Designing a minibinder against a DUF4404 family protein

The binder covered a mostly helical surface on its target, a DUF4404 family protein from Bacteroidota. There, a methionine and a leucine lay among charged side chains and two histidines, one in a helix and one in a loop.

Target sequence: MDALDLSRRLKVLRRTVEMLQTELRHGHMDDELVRRIDTQLEDGIATDPRSAGLRTQVDVLRESTLTPRPELLRDAIRACDKLKDAIEGVVSALR

Starting binder, 94 residues: GLIYANVLAESDDDDLSDGERYEILMNKTKEVVKQYVKQGPKYAVVLRPAEFGLTADAYLSSSKEEMEKLKEKLKKENPDKMAMFYEINQVFLN

Structure prediction before any mutation:
């Protein structure tokens, strides 16, 4: 996959993470957004060596959404921040 | 009972980030939904743009089953949008 295509996929992933994080800030954990993140990761991002490291942070995010939601929303929000930072790091490195 | 409301958020700031746009629309959606709480709806389906736009359609009802079916119908009819299902008392009032 060329760097432009990977960068576009990473921006779509970042957008989905932003949506999930905003829903979490308002007390809503949306399972469909989590599944969409997993699908986007597995559609080219996780198999490219430049971005495959993102799988670990997506796993951390998914795990943070599996427990009772009210007392762990802050953990999930923090996981979204870390994932967005990791995505930006990969996008920057593709230059 | 199905209640419909158009949600239109406006901002004077042309330099809004995607996250800021999403937050503005979410807050406006809460304002609109609260106007109908006394009519008795318990569930909302919000049809919003997949991109970070400032408009949405809100559908409110007391019937969970009918609103779950409406979400799936709206997803099929609007592939370029997102349909979100909410319990009003968990998301918009708490």
């Amino acid at each position: 996959m060329d760097a432009l295509d990977l960068s576009r996929r990473l921006k779509v992933l970042r957008r989905t993470v932003e949506m999930l994080q905003t829903e979490l800030r308002h007390g809503h954990m949306d399972d469909e957004l989590v599944r969409r993140i997993d699908t986007q990761l597995e559609d080219g991002i996780a198999t490219d060596p430049r971005s495959a490291g993102l799988r670990t942070q997506v796993d951390v995010l998914r795990e943070s959404t599996l427990t009772p939601r009210p007392e762990l929303l802050r953990d999930a929000i923090r996981a979204c921040d870390k994932l967005k930072d990791a995505i930006e790091g990969v996008v920057s490195a593709l230059r | 009972g199905l209640i419909y409301a158009n949600v239109l958020a406006e901002s004077d700031d042309d330099d809004l980030s995607d996250g800021e746009r999403y937050e503005i629309l979410m807050n406006k959606t809460k304002e609109v939904v609260k106007q109908y709480v006394k009519q008795g709806p318990k569930y909302a389906v919000v049809l919003r743009p997949a991109e970070f736009g400032l408009t949405a359609d809100a559908y409110l009802s007391s019937s969970k089953e009918e609103m779950e079916k409406l979400k799936e119908k709206l997803k099929k009819e609007n592939p370029d949008k997102m349909a979100m299902f909410y319990e009003i008392n968990q998301v918009f009032l708490n």

Every structure and outcome here was computed, and none rests on a binding measurement. Each variant was made from the best design so far, called the template, and compared with it. Residues belong to the binder unless marked as the target's; note that both chains had an E23.

1. E23Y and K30S replaced two helix 1 residues that each hydrogen-bonded to and lay against target H26. With these swapped in, predicted binding ended up far weaker. No reliable bound arrangement emerged, so the loss of polar contacts with the histidine was only a possible cause.

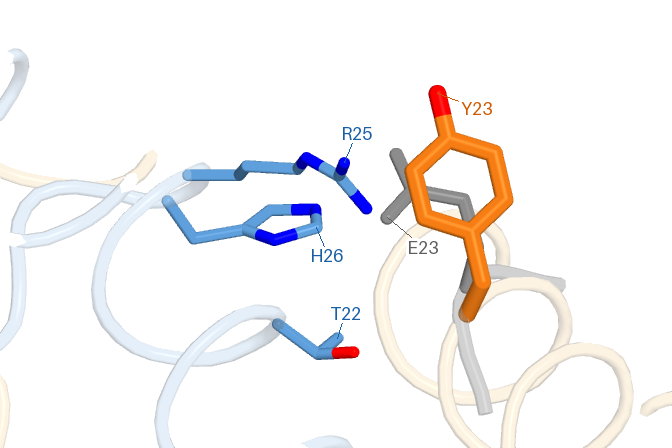
E23Y near target T22, R25 and H26, with the old side chain gray, the new one orange and target residues blue. Each close-up shows one of several predicted models, with close polar atoms joined by dashes; only those that persist from model to model count as bonds in the text.

2. E23I and K30L exchanged the same partners of target H26 for aliphatic side chains. Carrying them, the modelled complex appeared far less stable than the template. The binder could not be placed with confidence. Neither side chain can hydrogen-bond, which may have suited this polar patch poorly.

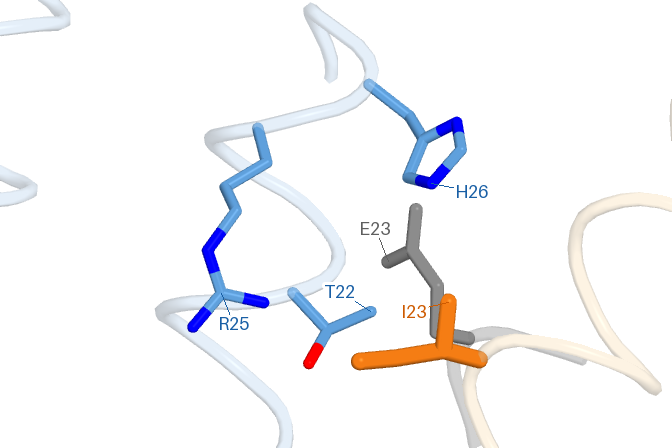
E23I, laid onto the template's pose, near target T22, R25 and H26.

3. A50D added charge to a loop that grazed target R15 and M19, while Y86Q replaced a strand 4 tyrosine that hydrogen-bonded to target E23 and rested against target E23 and H28. If both went ahead, the template was predicted to be much the better binder. The new contacts were uncertain, but glutamine, although polar, probably could not supply the ring's packing.

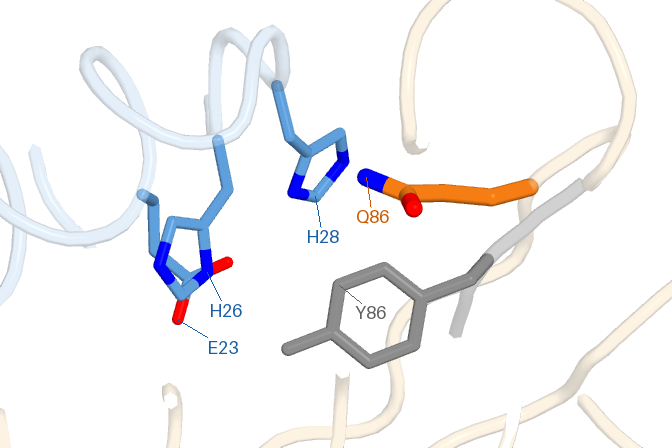
Y86Q near target E23, H26 and H28.

4. M26F changed a helix 1 residue lying against target H26, and F52L a loop residue against target R15 and M19. In predicted standing, this pair outperformed the template, and it was carried forward. F26 reached target E23 as well as H26, and L52 kept both neighbours. R48 gained a salt bridge to target E23 and D18 met target R15, although K30 let go of target H26. Fuller enclosure of the target's glutamate plausibly helped, but neither mutation could be credited alone.

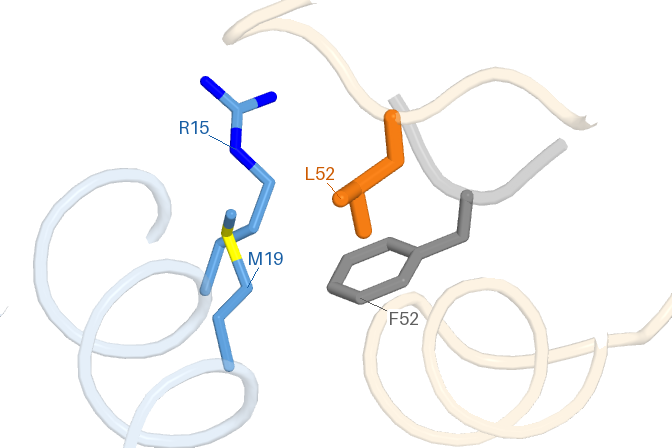
F52L beside target R15 and M19.

5. R48H replaced the strand 2 arginine bridging to target E23, and Y86Q the tyrosine against target E23 and H28. Swapping them in gave a far weaker binder in the prediction. No dependable pose was found, perhaps because the glutamate's two partners were altered together; histidine is shorter than arginine and usually neutral.

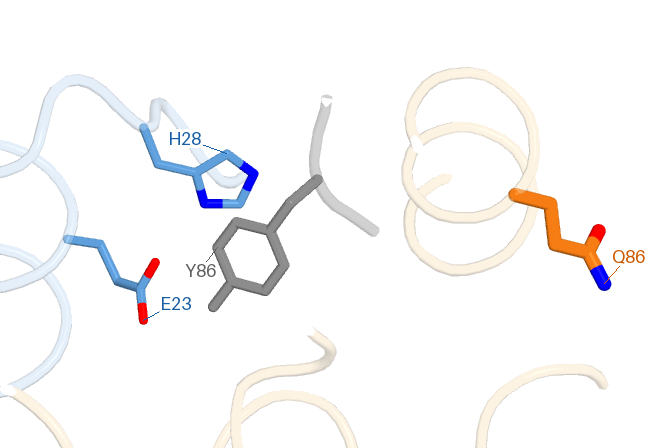
Y86Q, laid onto the template's pose, near target E23 and H28.

6. F26Q removed the ring covering target E23 and H26, and R48H the arginine paired with target E23. With these aboard, the computed complex looked much less stable than the template. Its geometry was unresolved, but losing both packing and charge pairing at that glutamate was a plausible cause.

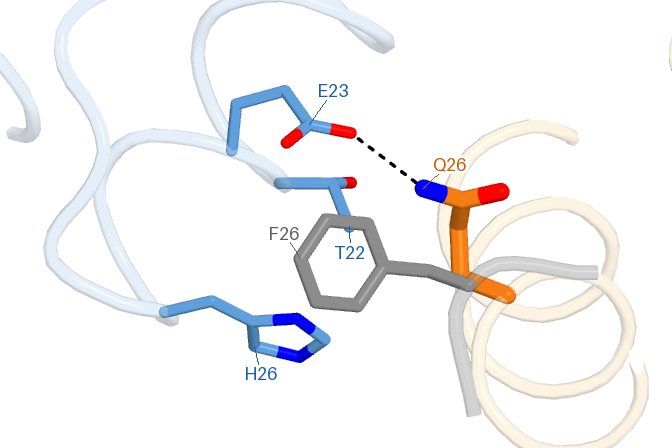
F26Q near target T22, E23 and H26.

7. F26M restored methionine where the ring met target E23 and H26, and M84K replaced a strand 4 methionine nestled against target E23, D30 and L33. If these were adopted, the template was expected to remain the better binder. M26 touched target T22 and H26, and K84 formed salt bridges with target D30 and E32. However, position 84 left target L33, and the F85 backbone lost its hydrogen bond to target H28. The new charge pairs apparently did not repay such losses.

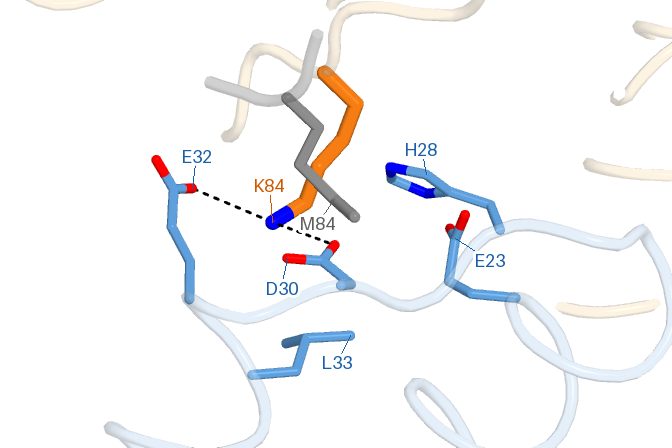
M84K among target E23, H28, D30, E32 and L33.

8. N27K altered a helix 1 residue that brushed target H26, and M84R the methionine against target E23, D30 and L33. Set against the template, the pair underperformed in predicted binding. K27 remained peripheral, while R84 bridged to target D30 and E32 and kept touching L33, but approached the positive target R36. That repulsion may have contributed, as may the renewed loss of the F85 backbone bond to target H28.

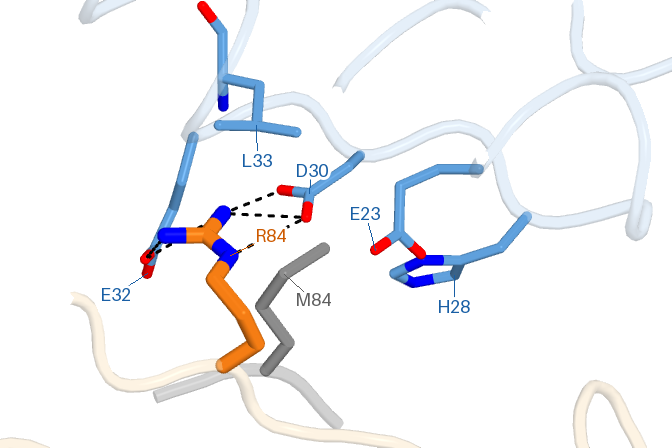
M84R among target E23, H28, D30, E32 and L33.

9. F85K changed the strand 4 residue whose backbone bonded to target H28, and N94Q the terminal residue, which had no lasting target contact. With both swapped in, the binder was predicted to bind about as well as the template, which was retained. K85 kept the backbone bond and added one to target D30, while Q94 stayed free. A contact made through the main chain probably depended little on the side chain.

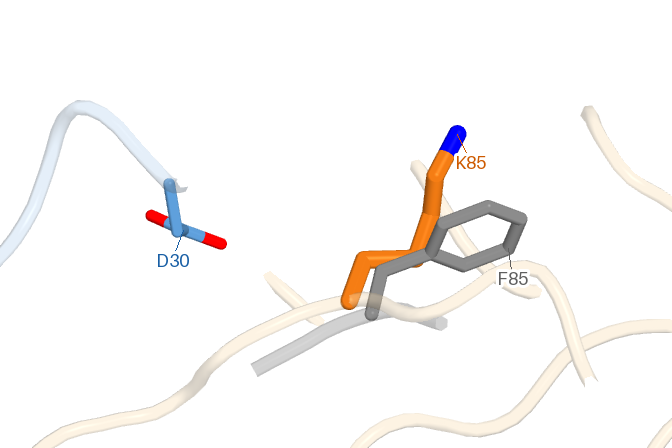
F85K beside target D30.

10. E23N shortened a hydrogen-bond partner of target H26, and Y86L replaced the tyrosine against target E23 and H28. Carrying both, the modelled complex appeared far less stable than the template. No trustworthy pose resulted. Leucine offers neither a flat ring nor a hydroxyl, which may have mattered, although E23N could have shared the blame.

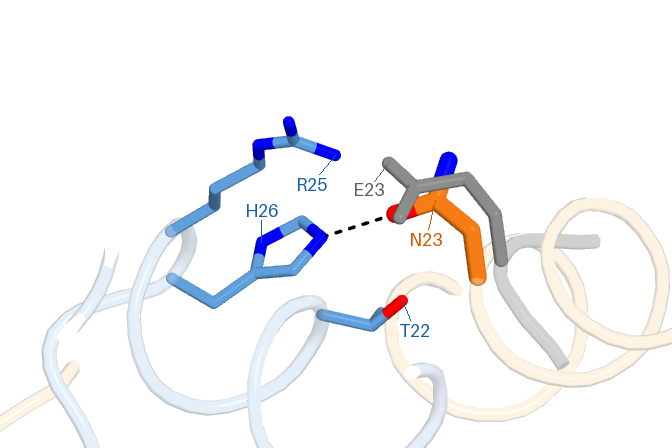
E23N near target T22, R25 and H26.

11. A50P put proline in the loop that skimmed target R15 and R36, and E87P put another at a strand 4 position without steady target contact. If these went ahead, the template was predicted to be outperformed, so the variant took its place. P50 only grazed target R15 and P87 stayed clear, but the F85 backbone gained a hydrogen bond to target D30. Proline restricts the backbone, so either mutation might have steadied the binding conformation.

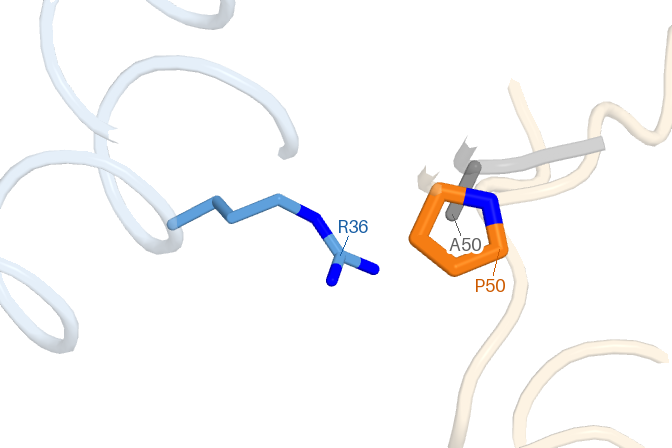
A50P beside target R36.

12. V7I in strand 1 and P49D in a loop changed residues with no persistent target contact. In predicted standing, the pair surpassed the template, and both mutations were kept. Neither new residue engaged the target, so the contacts did not explain the gain.

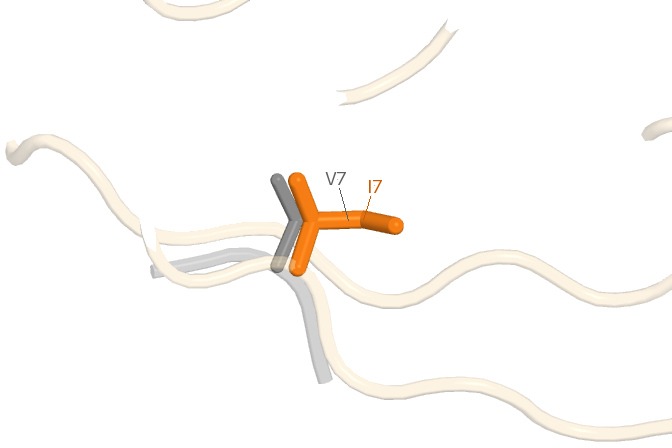
V7I, with no target residue close enough to be drawn.

13. Y22W enlarged a helix 1 tyrosine lying across target M19, T22 and E23, and Y86T shrank the one against target E23 and H28. Both tyrosines hydrogen-bonded to that glutamate. Swapping in the pair left a far weaker predicted binder. Its placement was uncertain; tryptophan may have been too bulky, or threonine too short, to preserve those bonds.

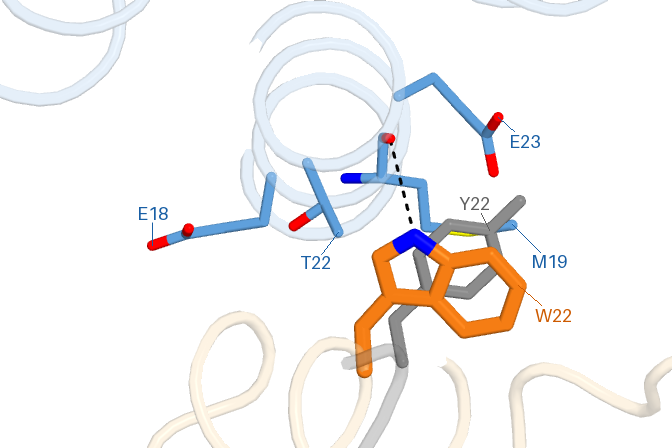
Y22W near target E18, M19, T22 and E23.

14. E23H replaced the glutamate bonded to target H26, and Y86F removed the hydroxyl bonded to target E23. With these mutations, the computed complex looked much less stable than the template. No convincing pose emerged. Keeping the ring was insufficient in this pairing, suggesting that one or both hydrogen bonds mattered.

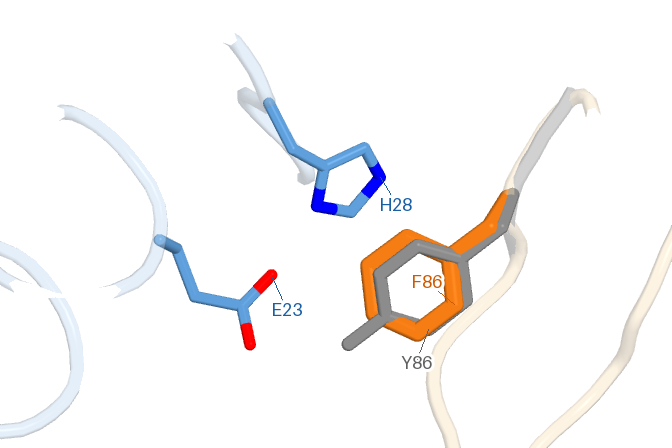
Y86F, laid onto the template's pose, near target E23 and H28.

15. A83R lengthened a strand 4 residue that just reached target E32, and M84Y replaced the methionine against target E23, D30 and L33. If both were made, the template was expected to bind far better. The new contacts could not be established, though two bulkier neighbours may have crowded a site that accommodated flexible methionine.

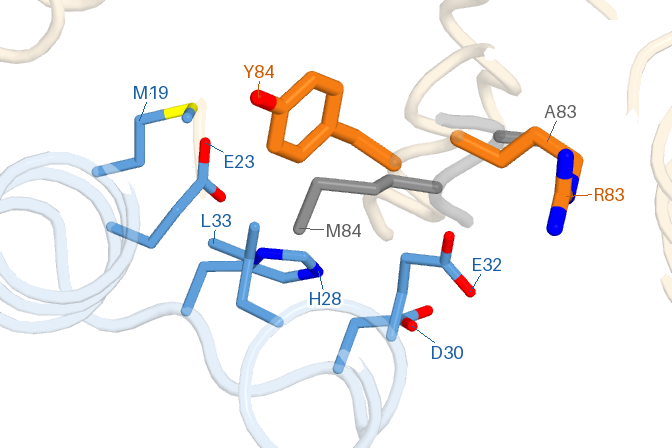
M84Y and A83R, laid onto the template's pose, near target M19, E23, H28, D30, E32 and L33.

16. L52E put a charge where leucine met target R15 and M19, and Y86F removed the hydroxyl bonded to target E23. Set against the template, this pair fell far short in predicted binding. F86 still lay against target E23 and H28 but made no hydrogen bond, and E52 lost steady contact. The R48 salt bridge to target E23 also vanished, although D18 gained one to target R15. Losing nonpolar contact at one site and polar bonds at the other probably both cost something.

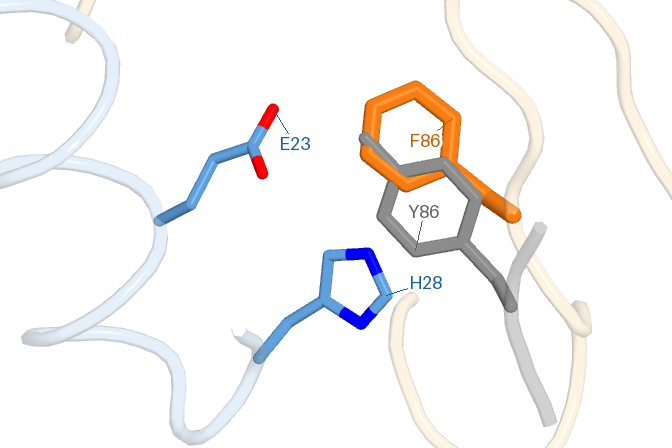
Y86F beside target E23 and H28.

17. K71L replaced a helix 2 lysine then paired with target D30, and M84R the methionine against target E23, D30 and L33. With these swapped in, predicted binding ended up far weaker. L71 disengaged, while R84 bridged to target E23, D30 and E32. R48 lost its bridge to target E23, and F85 its backbone bond to target H28, so the new arginine seemed to displace existing interactions.

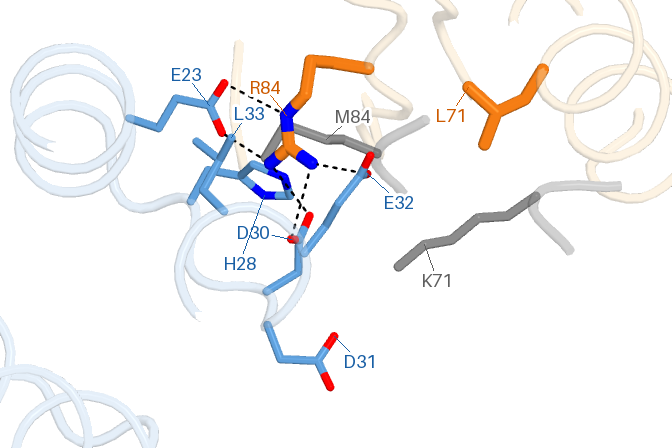
M84R and K71L near target E23, H28, D30, D31, E32 and L33.

18. E23L removed a hydrogen-bond partner of target H26, and Y86N replaced the tyrosine against target E23 and H28. Carrying them, the modelled complex appeared far less stable than the template. No reliable arrangement was obtained. Leucine's side chain cannot hydrogen-bond, and asparagine probably lacked the tyrosine's reach.

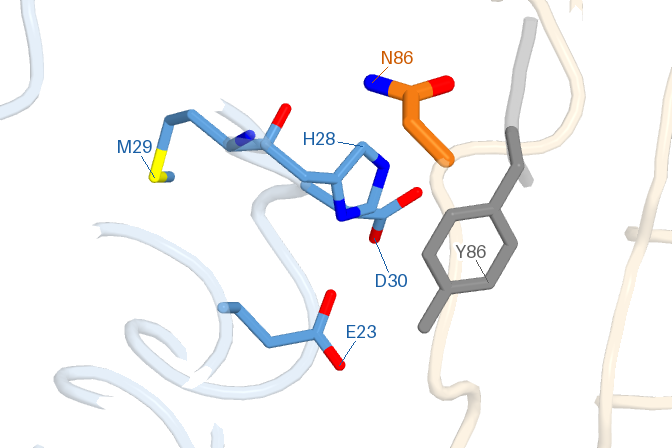
Y86N, laid onto the template's pose, near target E23, H28, M29 and D30.

The best design overall was variant 12, which carried V7I, M26F, P49D, A50P, F52L and E87P. It was predicted to bind far better than the starting design, and its interface was modelled with confidence.

Final sequence: GLIYANILAESDDDDLSDGERYEILFNKTKEVVKQYVKQGPKYAVVLRDPELGLTADAYLSSSKEEMEKLKEKLKKENPDKMAMFYPINQVFLN

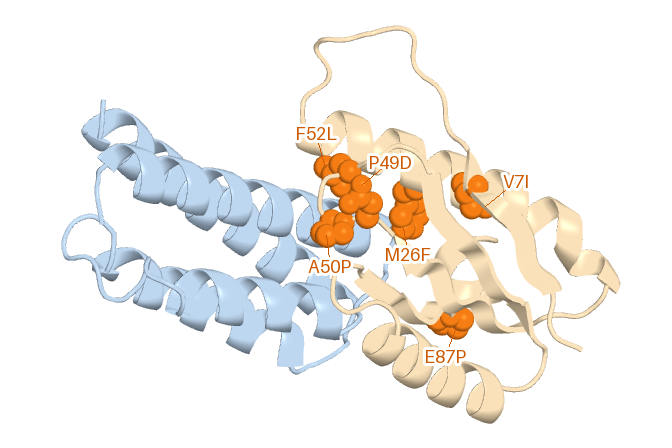
The final complex, with the target pale blue, the binder pale orange and side chains that differ from the start as orange spheres.

The predictions favored a binder that surrounded target E23, with hydrogen bonds from Y22 and Y86, a salt bridge from R48 and aromatic packing from F26. Nonpolar side chains covered the flanks: L52 against target R15 and M19, M82 against target M19 and R36, M84 against target L33, and V91 against target H28. Binder E23 hydrogen-bonded to target H26, K71 paired with target D30, and position 85 worked through its backbone and tolerated lysine. The two prolines were favored as a pair, as were I7 and D49 away from the interface.

The predictions disfavored every variant that replaced binder Y86, E23 or R48, although none of these was changed alone. Variants with lysine, arginine or tyrosine at position 84, or glutamate at 52, also fell behind, with the same caveat. On this charged surface, preserving nonpolar packing and the backbone bond to target H28 was favored over adding salt bridges at their expense.